Shaping a minibinder for a peptidase M15B domain

How can a small protein hold on to a surface made largely of loops, charges and polar groups, all of which water already solvates well? That is the problem posed by this site on a peptidase M15B domain-containing protein from Pseudomonadota.

Target sequence: MRNKLLAALALFAAPGALSAARLCPGQEVAAMADGRMLGHLPYEEARAEDLVPAPAGFAIGGKCKLRREVVADLERMLAAANANPELRGAVRAVSCHRSIARQGQVFCGQIGPRKRSRDAADRARWVGPPGYSEHATGYALDFGTRPSRGCHDVDPCFARTAVGRWLLVHAAEFGFELSFPAGNAQGVSYEPWHWRWVGMSSTAPGAAVARAIFTRARASFPAQPAVIDNPARALSPGPGFTLR

Starting minibinder, 76 residues: MKLNLPEDIEEDEYEYMLEKFKEFAEEKGLKFEDIYSSSSPGQTKYEKINTMLKYLEEQGVDVKDLVKSLEKGMSH

Computed backbone of the complex, before any changes:
Amino acid sequence: MRNKLLAALALFAAPGALSAARLCPGQEVAAMADGRMLGHLPYEEARAEDLVPAPAGFAIGGKCKLRREVVADLERMLAAANANPELRGAVRAVSCHRSIARQGQVFCGQIGPRKRSRDAADRARWVGPPGYSEHATGYALDFGTRPSRGCHDVDPCFARTAVGRWLLVHAAEFGFELSFPAGNAQGVSYEPWHWRWVGMSSTAPGAAVARAIFTRARASFPAQPAVIDNPARALSPGPGFTLR
Amino acid sequence: MKLNLPEDIEEDEYEYMLEKFKEFAEEKGLKFEDIYSSSSPGQTKYEKINTMLKYLEEQGVDVKDLVKSLEKGMSH
């Protein structure tokens, strides 16, 4: 049985100004019927007061700001990784929060006749358009590793590094899930470095906000690895187990 | 060789790029201080990065992997 309210909303959502956006000079692109821009979902920018620095030494050379609740779980995850001598100090960040305005500069600056990308569609295969990047939320980051051992940052080889393999097994235990797995239905390239935080459970501090922001992404384009809640396990305490 | 990047480089992006130069220098047995001193305080961040790349090329160093690494790290 079809929902008539959804059909009516779709009809109202078809004015030309809402279906086209000027992403860059000479790059006017219509949003898809489902509201995505070149395959990417819309995201609002985190408020500056909601962002805090990640631990010292985590960012490669720069600053990394993330939502407060992300940093709390990140600290626990880094401590777990650092207990392994092979991984001690090796989990780093390439990129963290990026404002919508800066995302636009990064996106548009590589489009042109002598640039890496011919047009916005080509660019969007690798970089979210402004207003359509998880980095704006403050819940997502790009991991890297040091020493790099011949693997460039933001390269699929990251999945084969010690850090990349470790994240695939363990990051979900700390509330991080892989946004763009190989062959994802969203049509975004495989990004083994790009993880979003959704909390260890629906009741973890800050998780409700993150999960509301990522509702469409998680339902339509599920992460792999994904954070999987287990409410029954949370209610089945064992020796030493405590609820959060 | 010129970087295919936005000329308006932010401070945290510049710090990231300097780390890439430090790592490259260590791998090649070079001193980062020599590379950095090829640039001038009056240059923009973009100009400094390109000057340092030119310095390495003038020393006979193959910078193709460094350039690719800088551009990929900045593009994401």

All structures and binding effects here are computed estimates that only experiments could confirm. Each mutant is made from the best binder so far, the template, and replaces it only if predicted to bind better.

1. Q: After Y16→V, does the binder attach better than before? A: No, it is predicted to attach far less well. In the binder's first helix, Y16 rests against target I60, V94 and D153 and hydrogen-bonds to D153. With valine, no reliable bound arrangement emerges, probably because it has neither the ring's reach nor the hydroxyl.

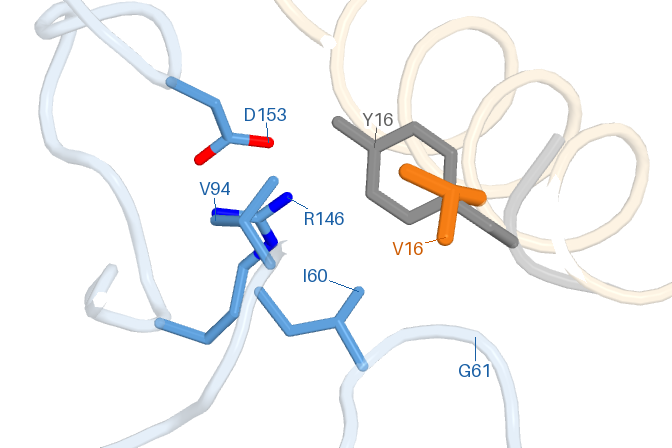
Y16→V near target I60, V94 and D153, with the old side chain gray, the new one orange and target residues blue. Dashes in these pictures mark polar contacts in a single prediction; some don't hold up in repeat predictions, and the text doesn't count them.

2. Q: Following P6→D, M74→F and H76→Y, how does the binder compare with the template? A: It is expected to bind comparably. Binder positions 6 and 74 only graze the target, before and after. Y76 keeps target V154 and W193 and adds W126, but loses histidine's hydrogen bonds to R98 and D142, while binder N4 gains one to the target R114 backbone. Gains and losses may cancel.

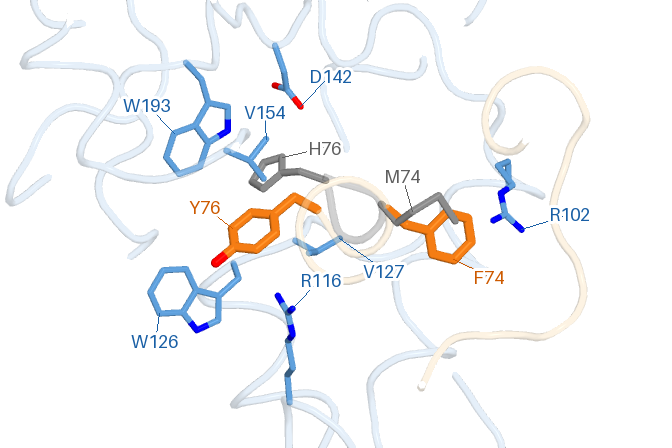
H76→Y and M74→F with target R102, W126, D142, V154 and W193.

3. Q: Does N4→D leave affinity unchanged? A: No, predicted affinity actually increases. This binder loop residue keeps its backbone hydrogen bond to target Q110, and now also nestles against Q110 and K115 and bonds to the R116 backbone. A negative charge plausibly suits this basic target loop. The mutant becomes the template.

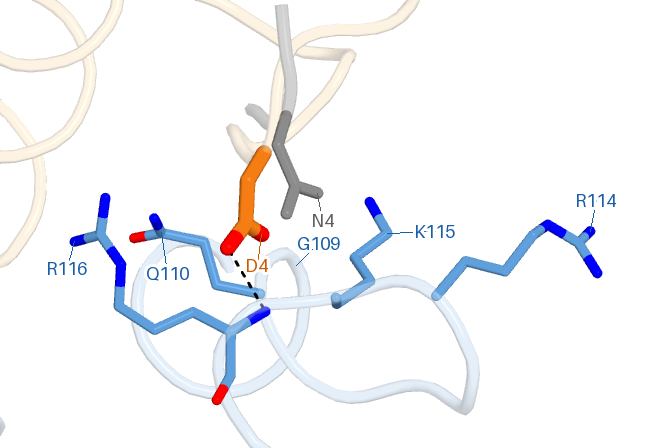
N4→D beside target Q110, K115 and R116.

4. Q: Would I49→G tighten or loosen the grip on the target? A: Tighten it, by prediction, so G49 is carried forward. Neither residue, in the binder's third helix, makes lasting contact with the target. Elsewhere, binder D4 gains a salt bridge to target K115, while binder D4 and S75 lose hydrogen bonds to target R116. These shifts do not clearly explain the gain.

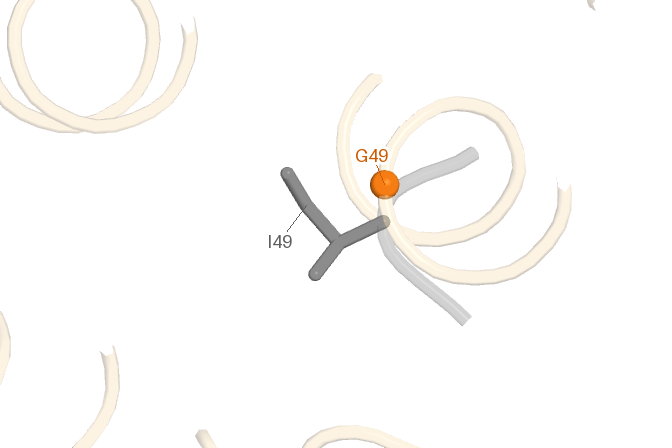
I49→G, with no target residue close enough to draw.

5. Q: Is binding impaired by K20→L? A: Not at all; modelled binding is enhanced. K20, in the binder's first helix, holds a positive charge near target R146, whereas leucine only brushes R146 and D153. Relief of repulsion is the likely benefit. Binder E23 also trades its packing against R146 for hydrogen bonds to target S148, and binder K68 meets target H152. L20 joins the template.

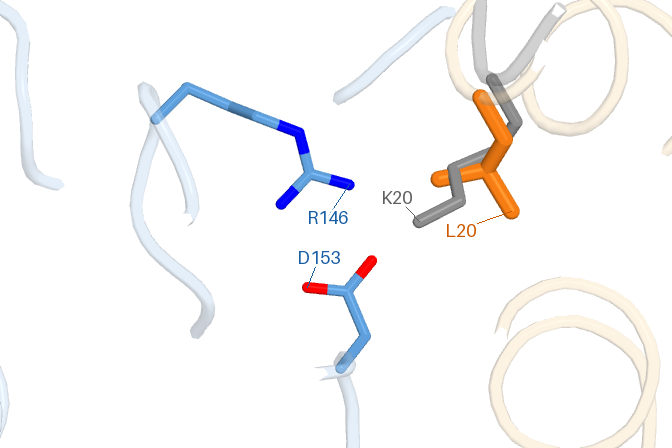
K20→L beside target R146 and D153.

6. Q: Can you say whether the binder attaches better after D4→E? A: It is predicted to attach far less well. The backbone hydrogen bond to target Q110 survives, but the packing and salt bridge with K115 disappear, and binder K68 leaves target H152. Since the charge is unchanged, the extra methylene probably misplaces the carboxylate.

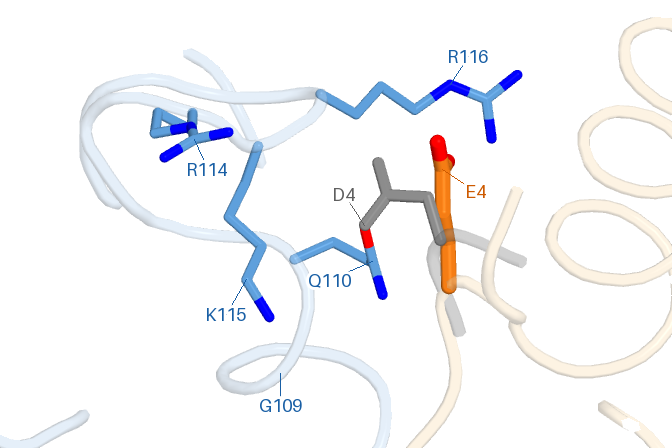
D4→E near target Q110, K115 and R116.

7. Q: Following L20→H, E23→V and K72→G, how does binding compare with the template's? A: It is computed to be much worse. Binder H20 gains hydrogen bonds to target R146 and D153, but V23 gives up the salt bridge to target R146 and the bonds to S148. In the binder's fourth helix, G72 loses the packing against target V154 and the salt bridge to D155. The losses seem to dominate, though no single mutation can take the blame.

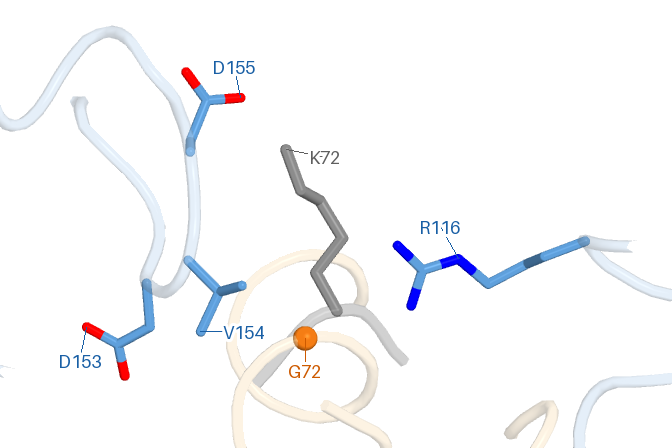
K72→G with target D153, V154 and D155.

8. Q: Does D4→S leave affinity intact? A: No, predicted affinity drops sharply. Serine lies against target Q110 but loses the backbone hydrogen bond to it, along with the hold on K115. A new salt bridge from binder E71 to target R116 evidently does not compensate. Taken with the glutamate mutant, this suggests that the present template needs both aspartate's charge and its length.

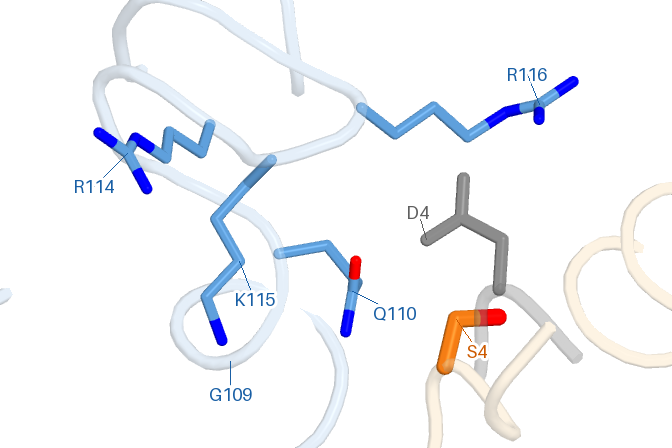
D4→S beside target Q110, K115 and R116.

9. Q: Would E13→D tighten or loosen the grip? A: Neither, by prediction. The shorter acid in the binder's first helix still forms a salt bridge with target R102. Binder D8 loses its backbone hydrogen bond to that arginine, while binder D12 pairs with target K63. Length appears less critical here, and the template keeps E13.

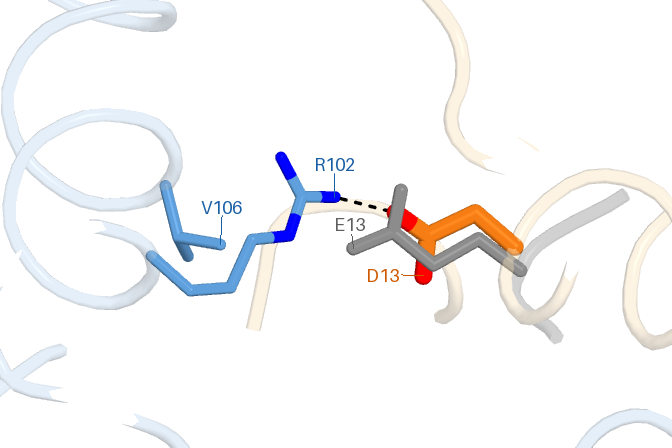
E13→D with target R102 and V106.

10. Q: Is binding impaired by H76→Y alone? A: No, it is expected to be preserved. The binder's last residue keeps its backbone hydrogen bond to target R98 and its contacts with V154 and W193, and the larger ring also reaches W126 and V127. Binder K68, meanwhile, loses touch with target H152. With no net advantage, H76 stays.

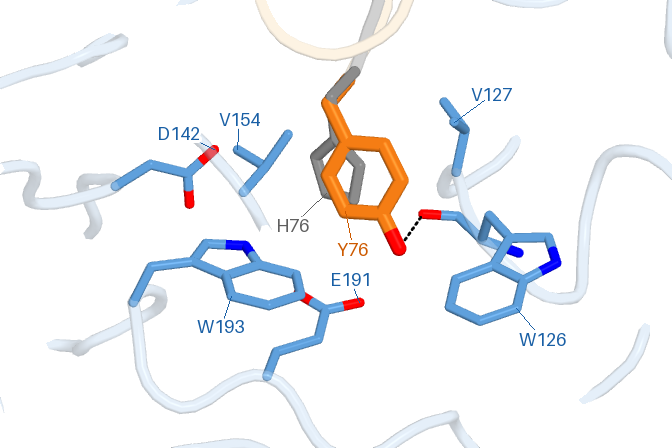
H76→Y among target W126, V127, V154 and W193.

11. Q: After K68→E, does the binder attach better? A: No, it is modelled to attach about as before. Either side chain, in the binder's fourth helix, leans on target H152, although binder K72 slips off target V154 in the mutant. That a charge reversal matters so little suggests the H152 contact depends little on charge.

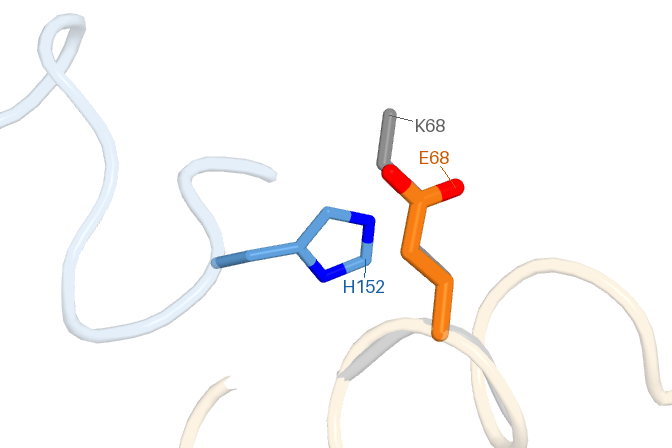
K68→E beside target H152.

12. Q: With D4→A, E13→L and E23→R together, how does the binder compare with the template? A: It is predicted to bind far worse, and cannot be placed reliably on the target. In the template, these acids pair with target K115, R102 and R146, respectively. All those pairings are removed, and the new arginine might repel R146, but the individual effects cannot be separated.

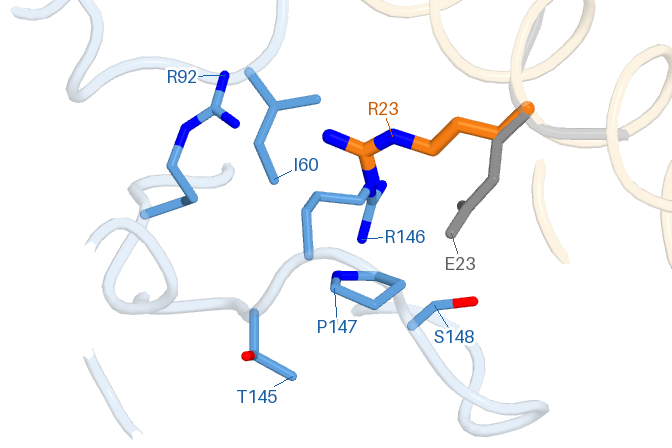
E23→R, with the mutant laid onto the template's pose, near target R146, P147 and S148.

13. Q: Is affinity intact after H76→F? A: No, computed affinity drops. Like tyrosine, phenylalanine keeps the backbone bond to target R98, lies against V154 and W193, and adds W126. The contacts offer no clear cause, but since histidine and tyrosine both fare better, a polar group on the ring may help.

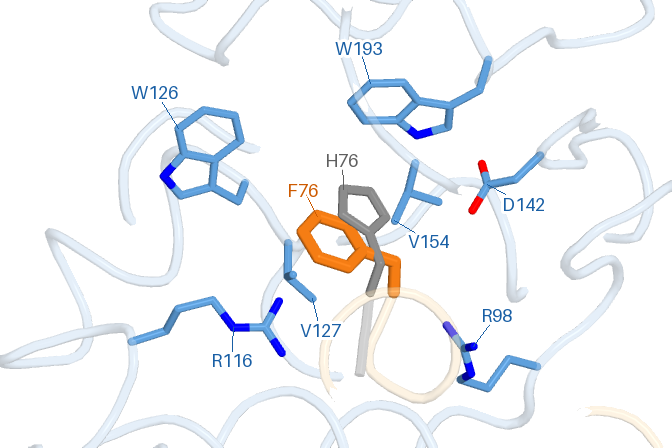
H76→F among target R98, W126, V154 and W193.

14. Q: Would E23→Q tighten or loosen the hold? A: Loosen it, the prediction says. Glutamine has nearly the same shape and hydrogen-bonds to target R146 and S148, but it loses the salt bridge to R146 and the bond to the S148 backbone. The charge itself therefore seems to count.

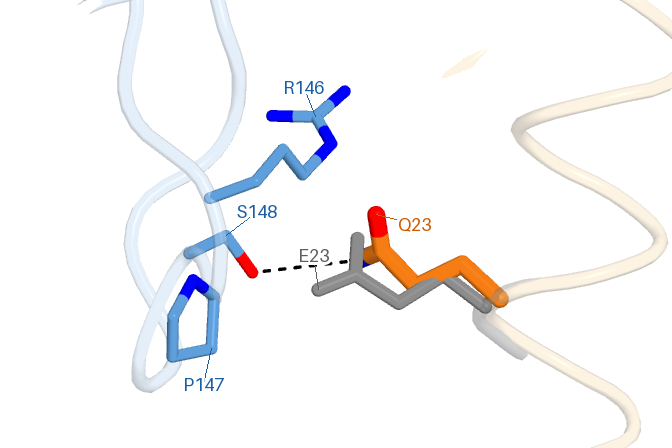
E23→Q beside target R146, P147 and S148.

15. Q: Is binding impaired by D4→N, L5→I and K45→Y? A: No, it is predicted to be enhanced, and all three enter the template. Binder N4 still touches target K115, while the salt bridge passes to binder E7. The backbone bond to target Q110 moves from binder position 4 to I5, where leucine only skimmed Q110, and binder P6 settles against the same glutamine. Position 45, in the binder's third helix, makes no sustained target contact either way. The loop seems to find another way to hold the same partners, though no mutation earns individual credit.

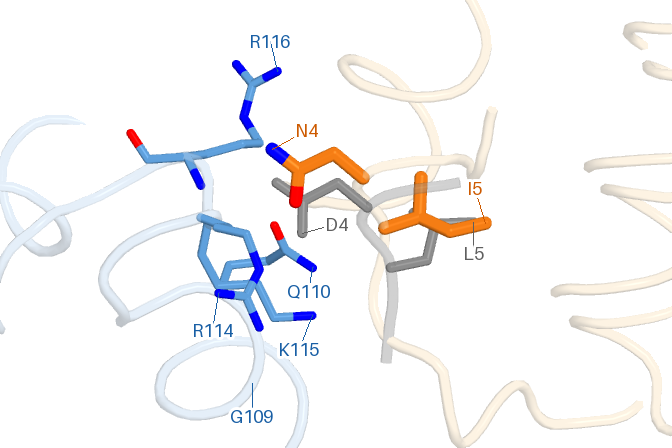
D4→N and L5→I near target Q110, K115 and R116.

16. Q: Does the binder attach better after K68→I? A: No, predicted attachment is about as before. Isoleucine rests against target H152 as lysine does, again suggesting a tolerant position. Binder D12 gains contact with target K63, and binder E7 loses its salt bridge to target K115. The template keeps K68.

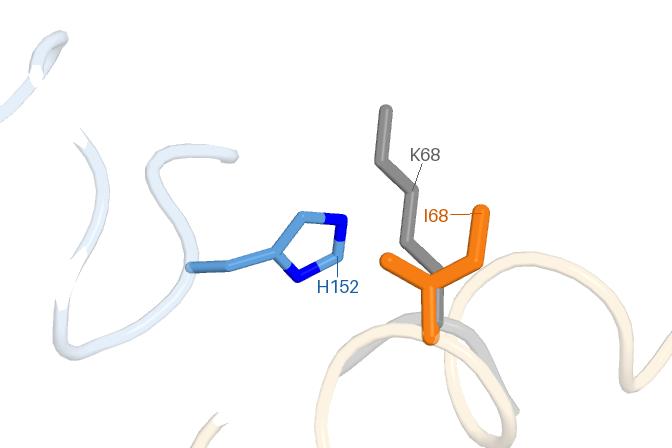
K68→I beside target H152.

17. Q: Following N4→Q, how does the binder compare with the template? A: It is expected to bind comparably. Binder position 4 trades contact with target K115 for a backbone hydrogen bond to Q110, and binder E7 loses its salt bridge. Lengthening is tolerated here, unlike in D4→E, perhaps because this side chain no longer supplies a salt bridge of its own. N4 stays.

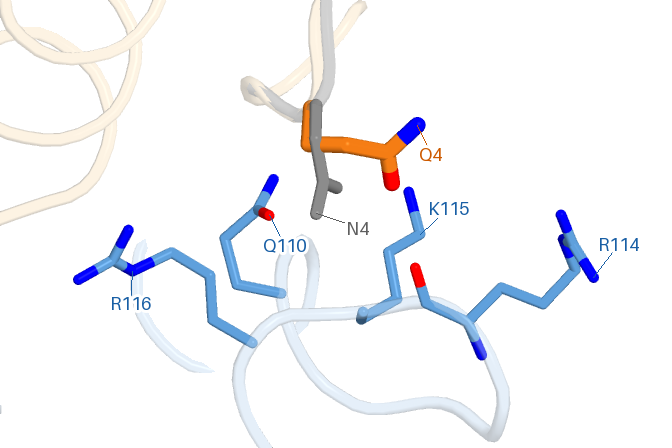
N4→Q near target Q110, R114 and K115.

The best design overall is mutant 15, predicted to bind far better than the start. It carries L5→I, K20→L, K45→Y and I49→G, with position 4 back at asparagine.

Final sequence: MKLNIPEDIEEDEYEYMLELFKEFAEEKGLKFEDIYSSSSPGQTYYEKGNTMLKYLEEQGVDVKDLVKSLEKGMSH

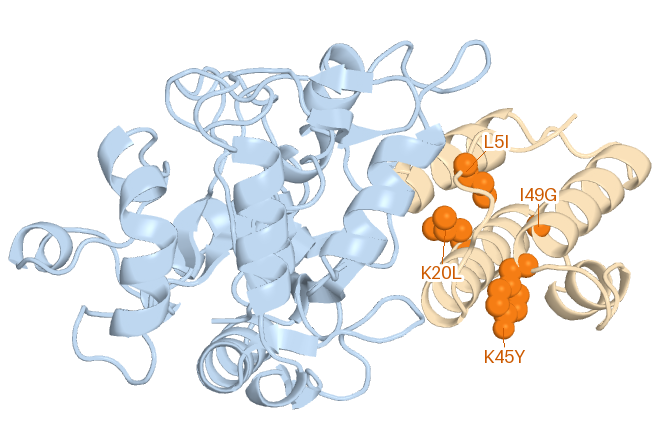
The final complex, with the target pale blue, the binder pale orange and side chains that differ from the start as orange spheres.

So what does this target want? The predictions favor acids placed against its basic residues: binder D8, E10 and E13 around target R102, and binder E23 at target R146 and S148. Target Q110 and K115 can be held either by a short aspartate at binder position 4 or by the final binder's loop from N4 to E7. The favored design also keeps a tyrosine at 16 against target I60, V94 and D153, a lysine at 72 opposite target D155, and a ring with a polar group at 76, where histidine and tyrosine do about equally well. Binder position 68 accepts varied side chains, and glycine at 49 is favored for reasons the contacts leave open.

The predictions argue against shrinking binder Y16 to valine, neutralizing E23, ending the chain with phenylalanine, or setting a positive charge beside target R146. Where binder D4 carries the salt bridge, they also disfavor glutamate and serine: an opposite charge appears to help only when it sits in the proper place.